The target was a NadR/Ttd14 AAA domain-containing protein from the Microgenomates group.

Target sequence: MKLIIIGPSLSGKTTLINELRKDNDFSISEMDELLTALNEGEYPLDVNYKNNVLVPQIIEKILDQKDIIFFTNTNYFSEKDLKNAKNTGFKIIQLDVDYQELMGRNLNRVNNENYEDMSPWLKGMLAYQNEIQKKGLVDEIIDANKPISETINHLKKYF

Starting minibinder sequence: LKREFAKAKTDEEVIELFDEFAEKAPNKEERKEIFRAVFEVHGGDDPDAYLLMEEVYKHLRYWNKKNQ

Structure prediction before any mutation:
Amino acid sequence: MKLIIIGPSLSGKTTLINELRKDNDFSISEMDELLTALNEGEYPLDVNYKNNVLVPQIIEKILDQKDIIFFTNTNYFSEKDLKNAKNTGFKIIQLDVDYQELMGRNLNRVNNENYEDMSPWLKGMLAYQNEIQKKGLVDEIIDANKPISETINHLKKYF
Amino acid sequence: LKREFAKAKTDEEVIELFDEFAEKAPNKEERKEIFRAVFEVHGGDDPDAYLLMEEVYKHLRYWNKKNQ
Repeated sequence: MKLIIIGPSLSGKTTLINELRKDNDFSISEMDELLTALNEGEYPLDVNYKNNVLVPQIIEKILDQKDIIFFTNTNYFSEKDLKNAKNTGFKIIQLDVDYQELMGRNLNRVNNENYEDMSPWLKGMLAYQNEIQKKGLVDEIIDANKPISETINHLKKYF
Repeated sequence: LKREFAKAKTDEEVIELFDEFAEKAPNKEERKEIFRAVFEVHGGDDPDAYLLMEEVYKHLRYWNKKNQ
């Protein structure tokens, strides 16, 4: 099984990762976790080094795996990277959350988790995801407005 | 703050400048004001603004954890 799951901010990616790791033996990895690990335990602030050295190394390693679910934010895989992944047998899955639900999740984080308000760029985030979908590179779009258990049931068909 | 961010010509320059100010900021509220200045100059509803603001937000969280 070879899956790349694109989970933007507020999509429930972290919760989904945590649930899948509880009872599964297959490899579950996430881009920011690997970036932090490769950068001596700290998120790489040097954006040029991150994008031109670390991200390509991680993508190369991930594409060589035979049995993996790889979680990533929206922009780490270029159009070329996504095409290469599909050519090596990966399915590209996108977690989709509508604007109203994103606004509600954002407000909850601001009120209850001391996060900075993300609302000013949530429309840009949705526009970016739509651009990726229009390129025909996404194999399945999962409705992540619903409870995480329904997302897991969707993913089980790939297991 | 806004004038300095308006002089930046690339996303990398914006992010480098943010890190410069955020590292020296004495608390979360000052870092929050620096973040707002980036958004006021470089924010928007387009995908490119999203990509920049998402990265700056990750850096904000980094500095908030490191310099509590």

All structures and effects on binding were predicted computationally rather than measured.

The first variant changed the binder's E to A at position 16, a helix 2 site with no stable target contact. The replacement was predicted to be neutral. Alanine made no contact either, and the starting design remained the current lead.

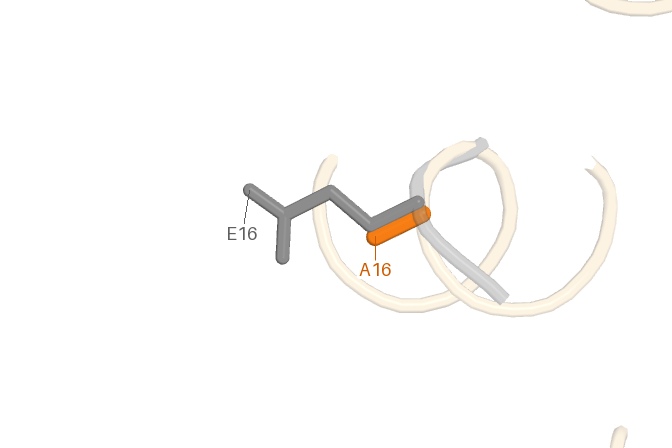
E to A at position 16, with the old side chain gray and the new one orange; target residues, elsewhere blue, are too distant to appear. In every panel, a dashed line is a polar contact in that particular model; only those that persist from model to model count as bonds in the text.

In helix 3, K to R at position 32 replaced a lysine salt-bridged to target E116. No change in affinity was expected, and lysine was retained. Arginine formed the same bridge, apparently adding nothing.

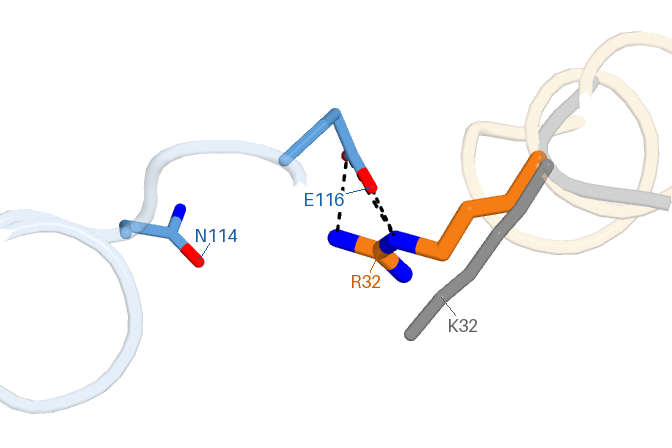
K to R at position 32, with target N114 and E116.

D to S at position 46 altered a loop residue that grazed target G124. This was predicted to be harmless but was not adopted. Serine stayed equally peripheral.

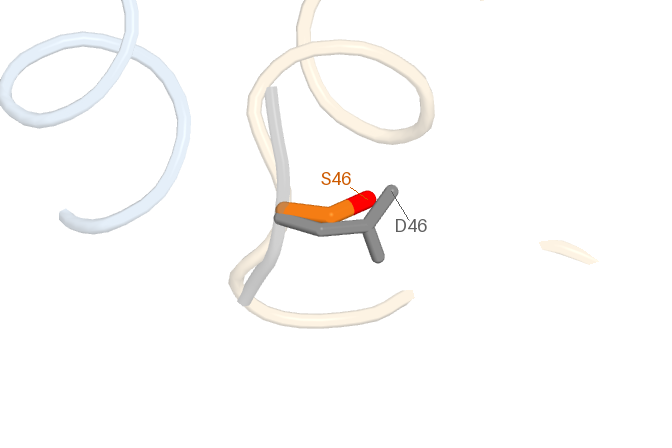
D to S at position 46, with no target residue near enough to show.

R to H at position 36 removed a helix 3 arginine in marginal contact with target E116. The computed effect was neutral, leaving the current lead unchanged. Histidine made no lasting contact, suggesting that the original one mattered little.

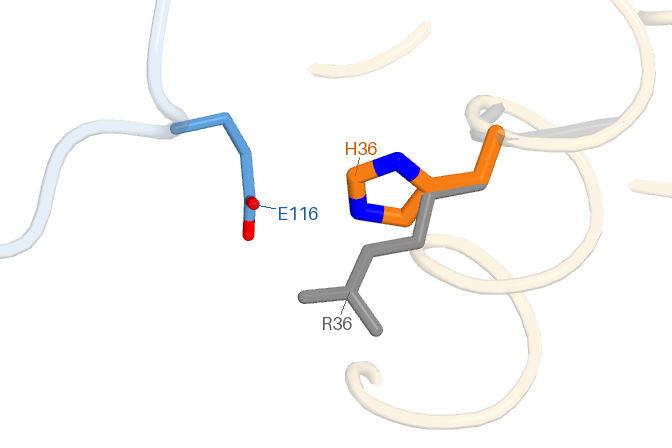
R to H at position 36, with target E116.

In helix 4, Y to L at position 62 replaced a tyrosine that hydrogen-bonded to target E42 and lay against target L45. It was predicted to be harmless, though it was not kept. Leucine touched target E42, Y43 and L45, and binder K66 reached E42, perhaps offsetting the lost hydrogen bond.

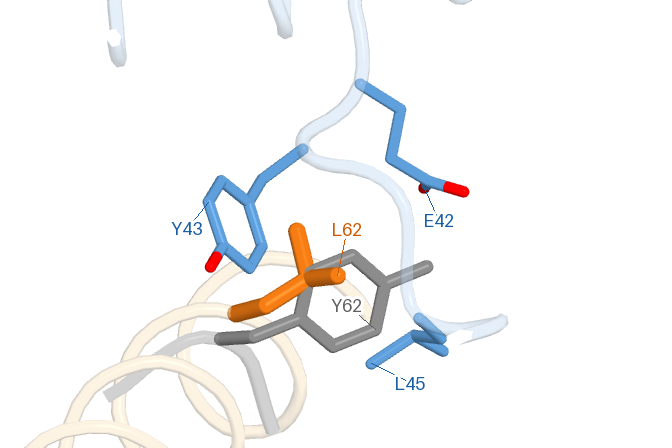
Y to L at position 62, with target E42, Y43 and L45.

The next variant combined K to R at position 28, P to I at position 47 and R to F at position 61. The helix 3 lysine had brushed target N114; in helix 4, the proline had rested on target A127, Y128 and E131, and the arginine had grazed target Y115. The combination was predicted to improve binding and became the current lead. Binder R28 hydrogen-bonded to the target's N114 backbone and formed a salt bridge with its E116. Isoleucine kept the proline's partners, phenylalanine made no stable contact, and binder L51 lost target Y128. The new polar contacts offered a plausible explanation, but no replacement was tested alone.

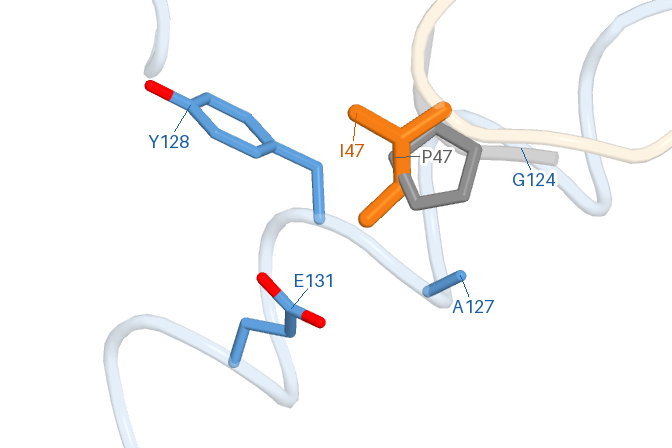
P to I at position 47, with target G124, A127, Y128 and E131.

F to Y at position 35 added a hydroxyl to a helix 3 ring that leaned on target W121. The replacement was computed to be favorable and was carried forward. Tyrosine hydrogen-bonded to W121, while binder E54 switched from hydrogen bonding to packing with that tryptophan, and binder K66 gained a salt bridge to target E42. The hydroxyl probably helped by giving the tryptophan a polar partner without sacrificing the aromatic ring.

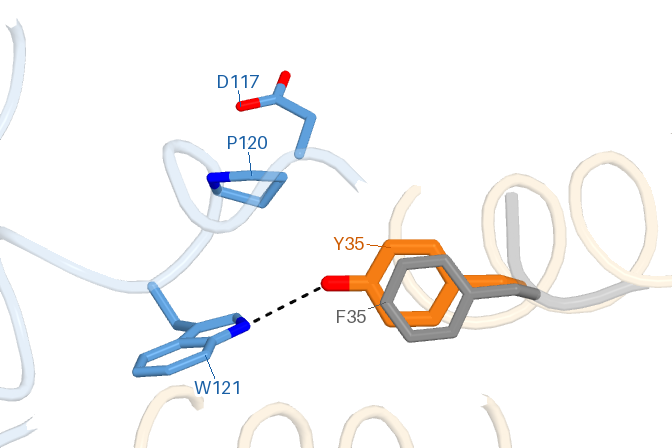
F to Y at position 35, with target D117, P120 and W121.

Y to V at position 62 again replaced the tyrosine contacting target E42 and L45. Predicted binding was essentially unchanged, and tyrosine stayed. Like leucine, valine lay against target E42, Y43 and L45, implying that modest nonpolar packing sufficed here.

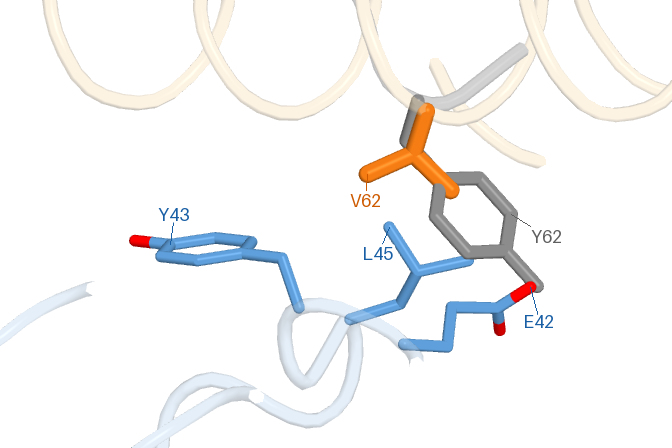
Y to V at position 62, with target E42, Y43 and L45.

R to S at position 28, K to H at position 32 and Y to F at position 57 were introduced together. In the current lead, the arginine hydrogen-bonded to the backbone of target N114, and the lysine touched target E116. The helix 4 tyrosine bonded to the E116 backbone and packed against target M118 and W121. This variant was expected to reduce affinity and was dropped. Serine lost contact, histidine hydrogen-bonded to target E116, and phenylalanine kept the packing and added target Y115. Losing both bonds to the target backbone may have outweighed these gains.

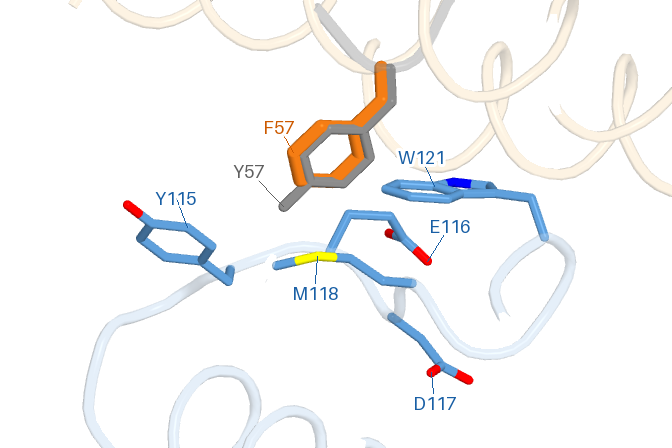
Y to F at position 57, with target Y115, E116, D117, M118 and W121.

Another variant joined N to S at position 27, K to R at position 32 and F to G at position 39. The loop asparagine had no regular partner, the lysine touched target E116, and the helix 3 phenylalanine covered target P120. The set was predicted to be neutral and was not retained. Serine remained unengaged, arginine salt-bridged to target E116, and glycine gave up P120; binder Y57 lost target W121 but gained Y115. Better charge pairing may have balanced poorer packing.

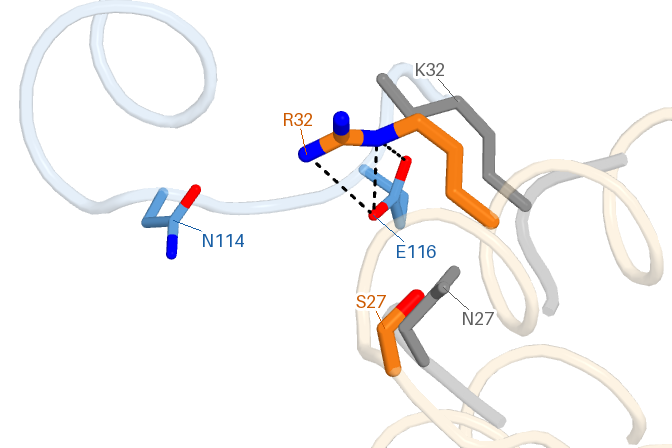
K to R at position 32 and N to S at position 27, with target N114 and E116.

E to K at position 55 reversed the charge of a helix 4 residue that engaged target Y43 by a hydrogen bond, V47 by packing and K50 by a salt bridge. The reversal was predicted to be harmless, and the current lead stood. Lysine only skimmed target N75, while binder E54 gained a hydrogen bond to target N73 and binder Y62 shifted toward target Y43. The contacts did not clearly explain why such losses were tolerated.

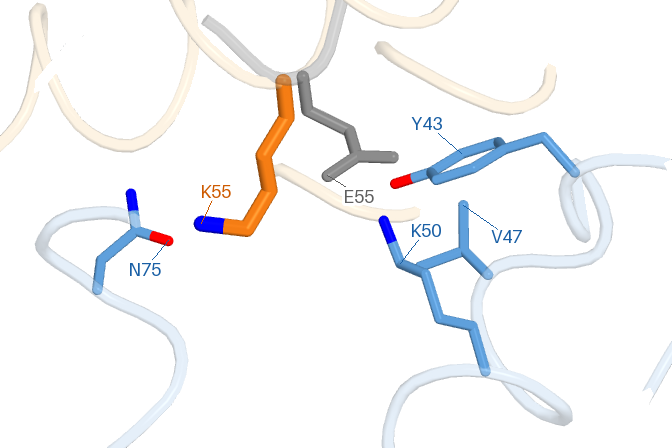
E to K at position 55, with target Y43, V47, K50 and N75.

Y to R at position 35 replaced the tyrosine hydrogen-bonded to target W121. This was predicted to impair binding, so tyrosine was kept. Arginine packed against the tryptophan without that bond, as phenylalanine had, supporting the inference that the hydroxyl mattered.

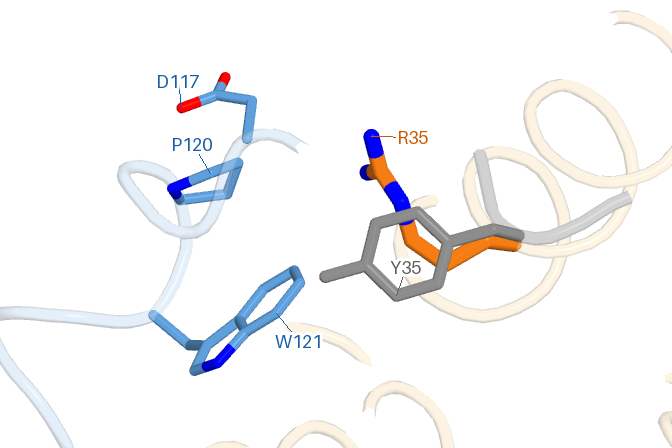
Y to R at position 35, with target D117, P120 and W121.

F to M at position 39, D to E at position 45 and I to D at position 47 came next. The phenylalanine had contacted target P120, and the isoleucine target A127 and Y128. The loop aspartate had touched target K123 and shared a backbone hydrogen bond with target G124. The variant was computed to be unfavorable and was discarded. Methionine preserved its contact, but glutamate lacked the backbone bond and the new aspartate lost target A127. The weakened loop attachment, or a charge beside largely nonpolar side chains, could have been responsible.

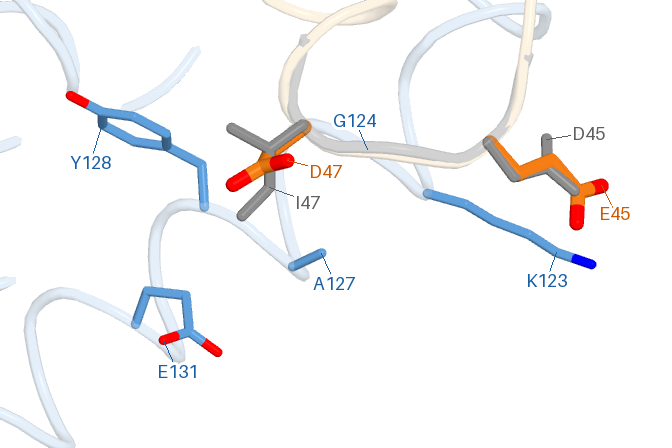
I to D at position 47 and D to E at position 45, with target K123, G124, A127, Y128 and E131.

A further variant carried R to L at position 28, L to V at position 51 and L to Y at position 60. The old residues had contacted target N114, N75 and E116, respectively, the latter two from helix 4. Together the replacements were predicted to be deleterious, and none was kept. The new leucine and valine scarcely reached their partners, whereas tyrosine still met target E116. Loss of the arginine's hydrogen bond was again a possible cause, although it was not isolated.

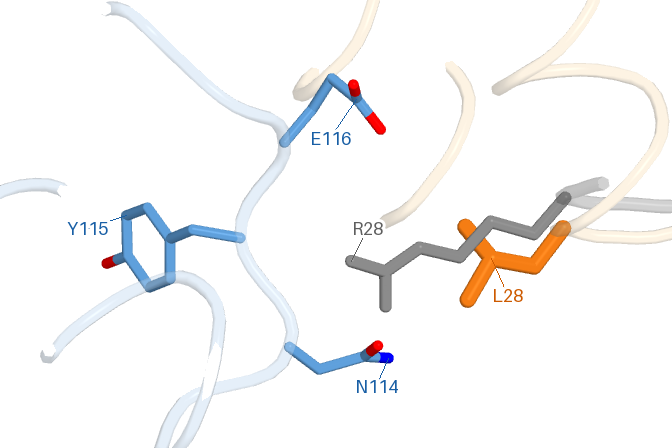
R to L at position 28, with target N114, Y115 and E116.

M to W at position 53 enlarged a helix 4 residue lying against target W121. The replacement was predicted to be harmful and was rejected. Tryptophan added contact with target M118, but neighboring binder E54 traded its hydrogen bond to target S9 for one to target N73. The bulky ring may have disturbed the local fit.

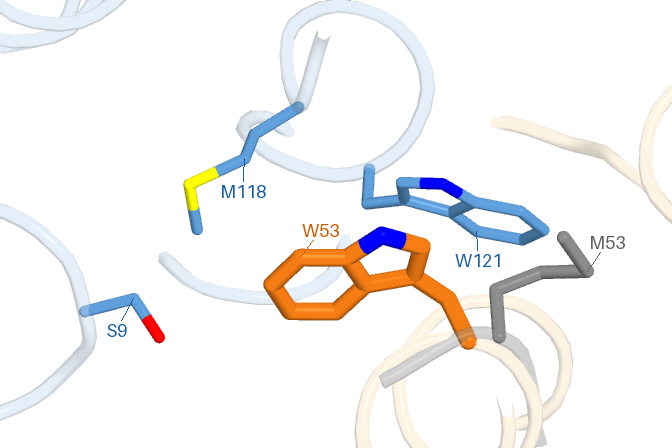
M to W at position 53, with target S9, M118 and W121.

K to R at position 32 was then tested alone on the current lead, whose lysine touched target E116 without a salt bridge. It was expected to enhance affinity and was adopted. Arginine formed the bridge, although binder K66 lost its own to target E42. Restoring a missing charge pair could explain why this replacement was predicted to help here but not in the starting design, where lysine already supplied one.

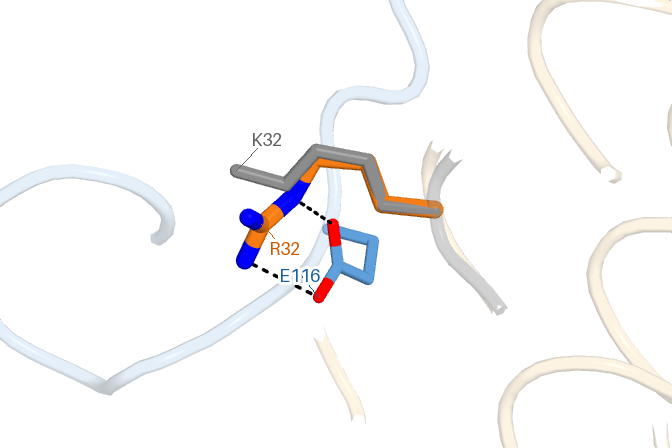
K to R at position 32, with target E116.

Within helix 4, I to L at position 47, L to F at position 51 and E to R at position 55 were combined. The isoleucine had contacted target A127, Y128 and E131, the leucine target N75, and the glutamate target Y43, V47 and K50. The variant was predicted to be strongly deleterious and was abandoned. It could not be placed reliably on the target, so its contacts were unknown. Crowding or repulsion from target K50 was conceivable, though the tolerated lysine at binder position 55 argued against charge alone.

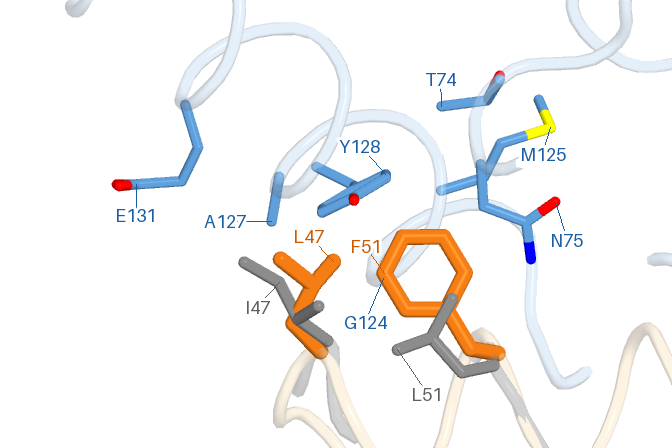
I to L at position 47 and L to F at position 51, overlaid on the earlier design's pose, with target T74, N75, G124, M125, A127, Y128 and E131.

D to K at position 45 changed the loop residue that touched target K123 and bonded to the backbone of target G124. The effect was computed to be unfavorable, and aspartate remained. Lysine sat close to the positively charged K123 and lacked the backbone bond. Repulsion and that loss probably outweighed a hydrogen bond gained between binder Y50 and target T74.

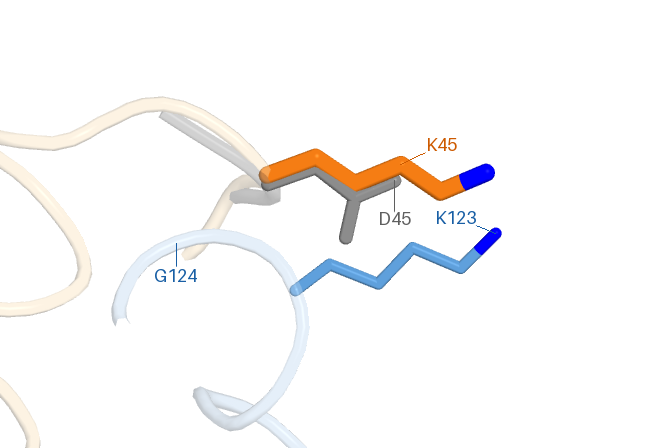
D to K at position 45, with target K123 and G124.

E to S at position 12 shortened a helix 2 residue that only brushed target N48. This was predicted to be neutral and was not carried forward. Serine's contact was just as faint, consistent with a site at the interface margin.

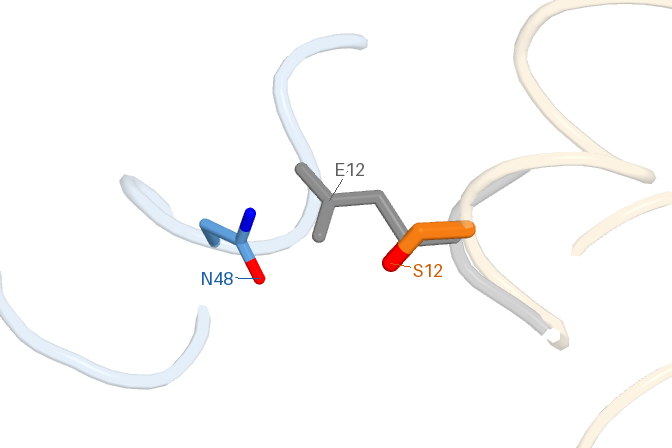
E to S at position 12, with target N48.

The best design carried K to R at positions 28 and 32, F to Y at position 35, P to I at position 47 and R to F at position 61. Together these were predicted to improve binding greatly over the start, with a confidently modelled interface.

Final sequence: LKREFAKAKTDEEVIELFDEFAEKAPNREERREIYRAVFEVHGGDDIDAYLLMEEVYKHLFYWNKKNQ

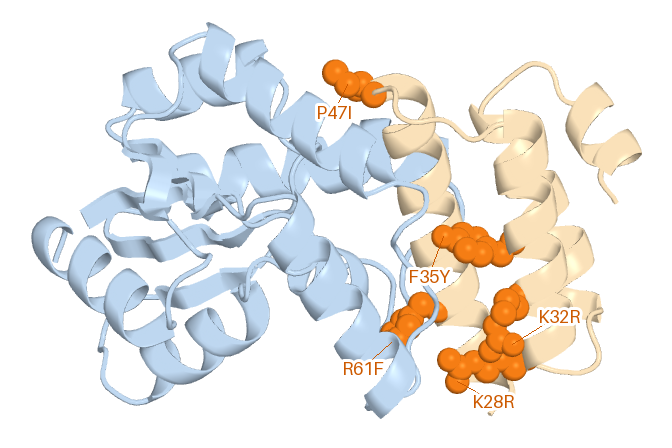
The final complex, with the target pale blue, the binder pale orange and side chains differing from the start as orange spheres.

Overall, the predictions favored a binder that surrounded target W121 and offered polar partners to the target loop from N114 to D117. On binder helix 3, this meant arginine at position 32 for target E116, tyrosine at position 35 for hydrogen bonds to target W121 and the D117 backbone, and probably arginine at position 28 for target N114 and E116. Methionine was preferred to tryptophan at binder position 53, and aspartate to lysine at position 45, beside target K123. Support for binder I47, L51 and Y57 came only from combined replacements. Binder Y50, packed against target W121, M125 and Y128, was never varied; nor were binder E54, bonded to target S9 and N73, and binder K58, paired with target D32.

Binder positions 12, 16, 36, 46, 55 and 62 tolerated the single replacements tried, without predicted gain. The predictions argued against removing hydrogen bonds to the target backbone, placing positive charge beside target K123, adding bulk at binder position 53, and introducing leucine, phenylalanine and arginine together at binder positions 47, 51 and 55.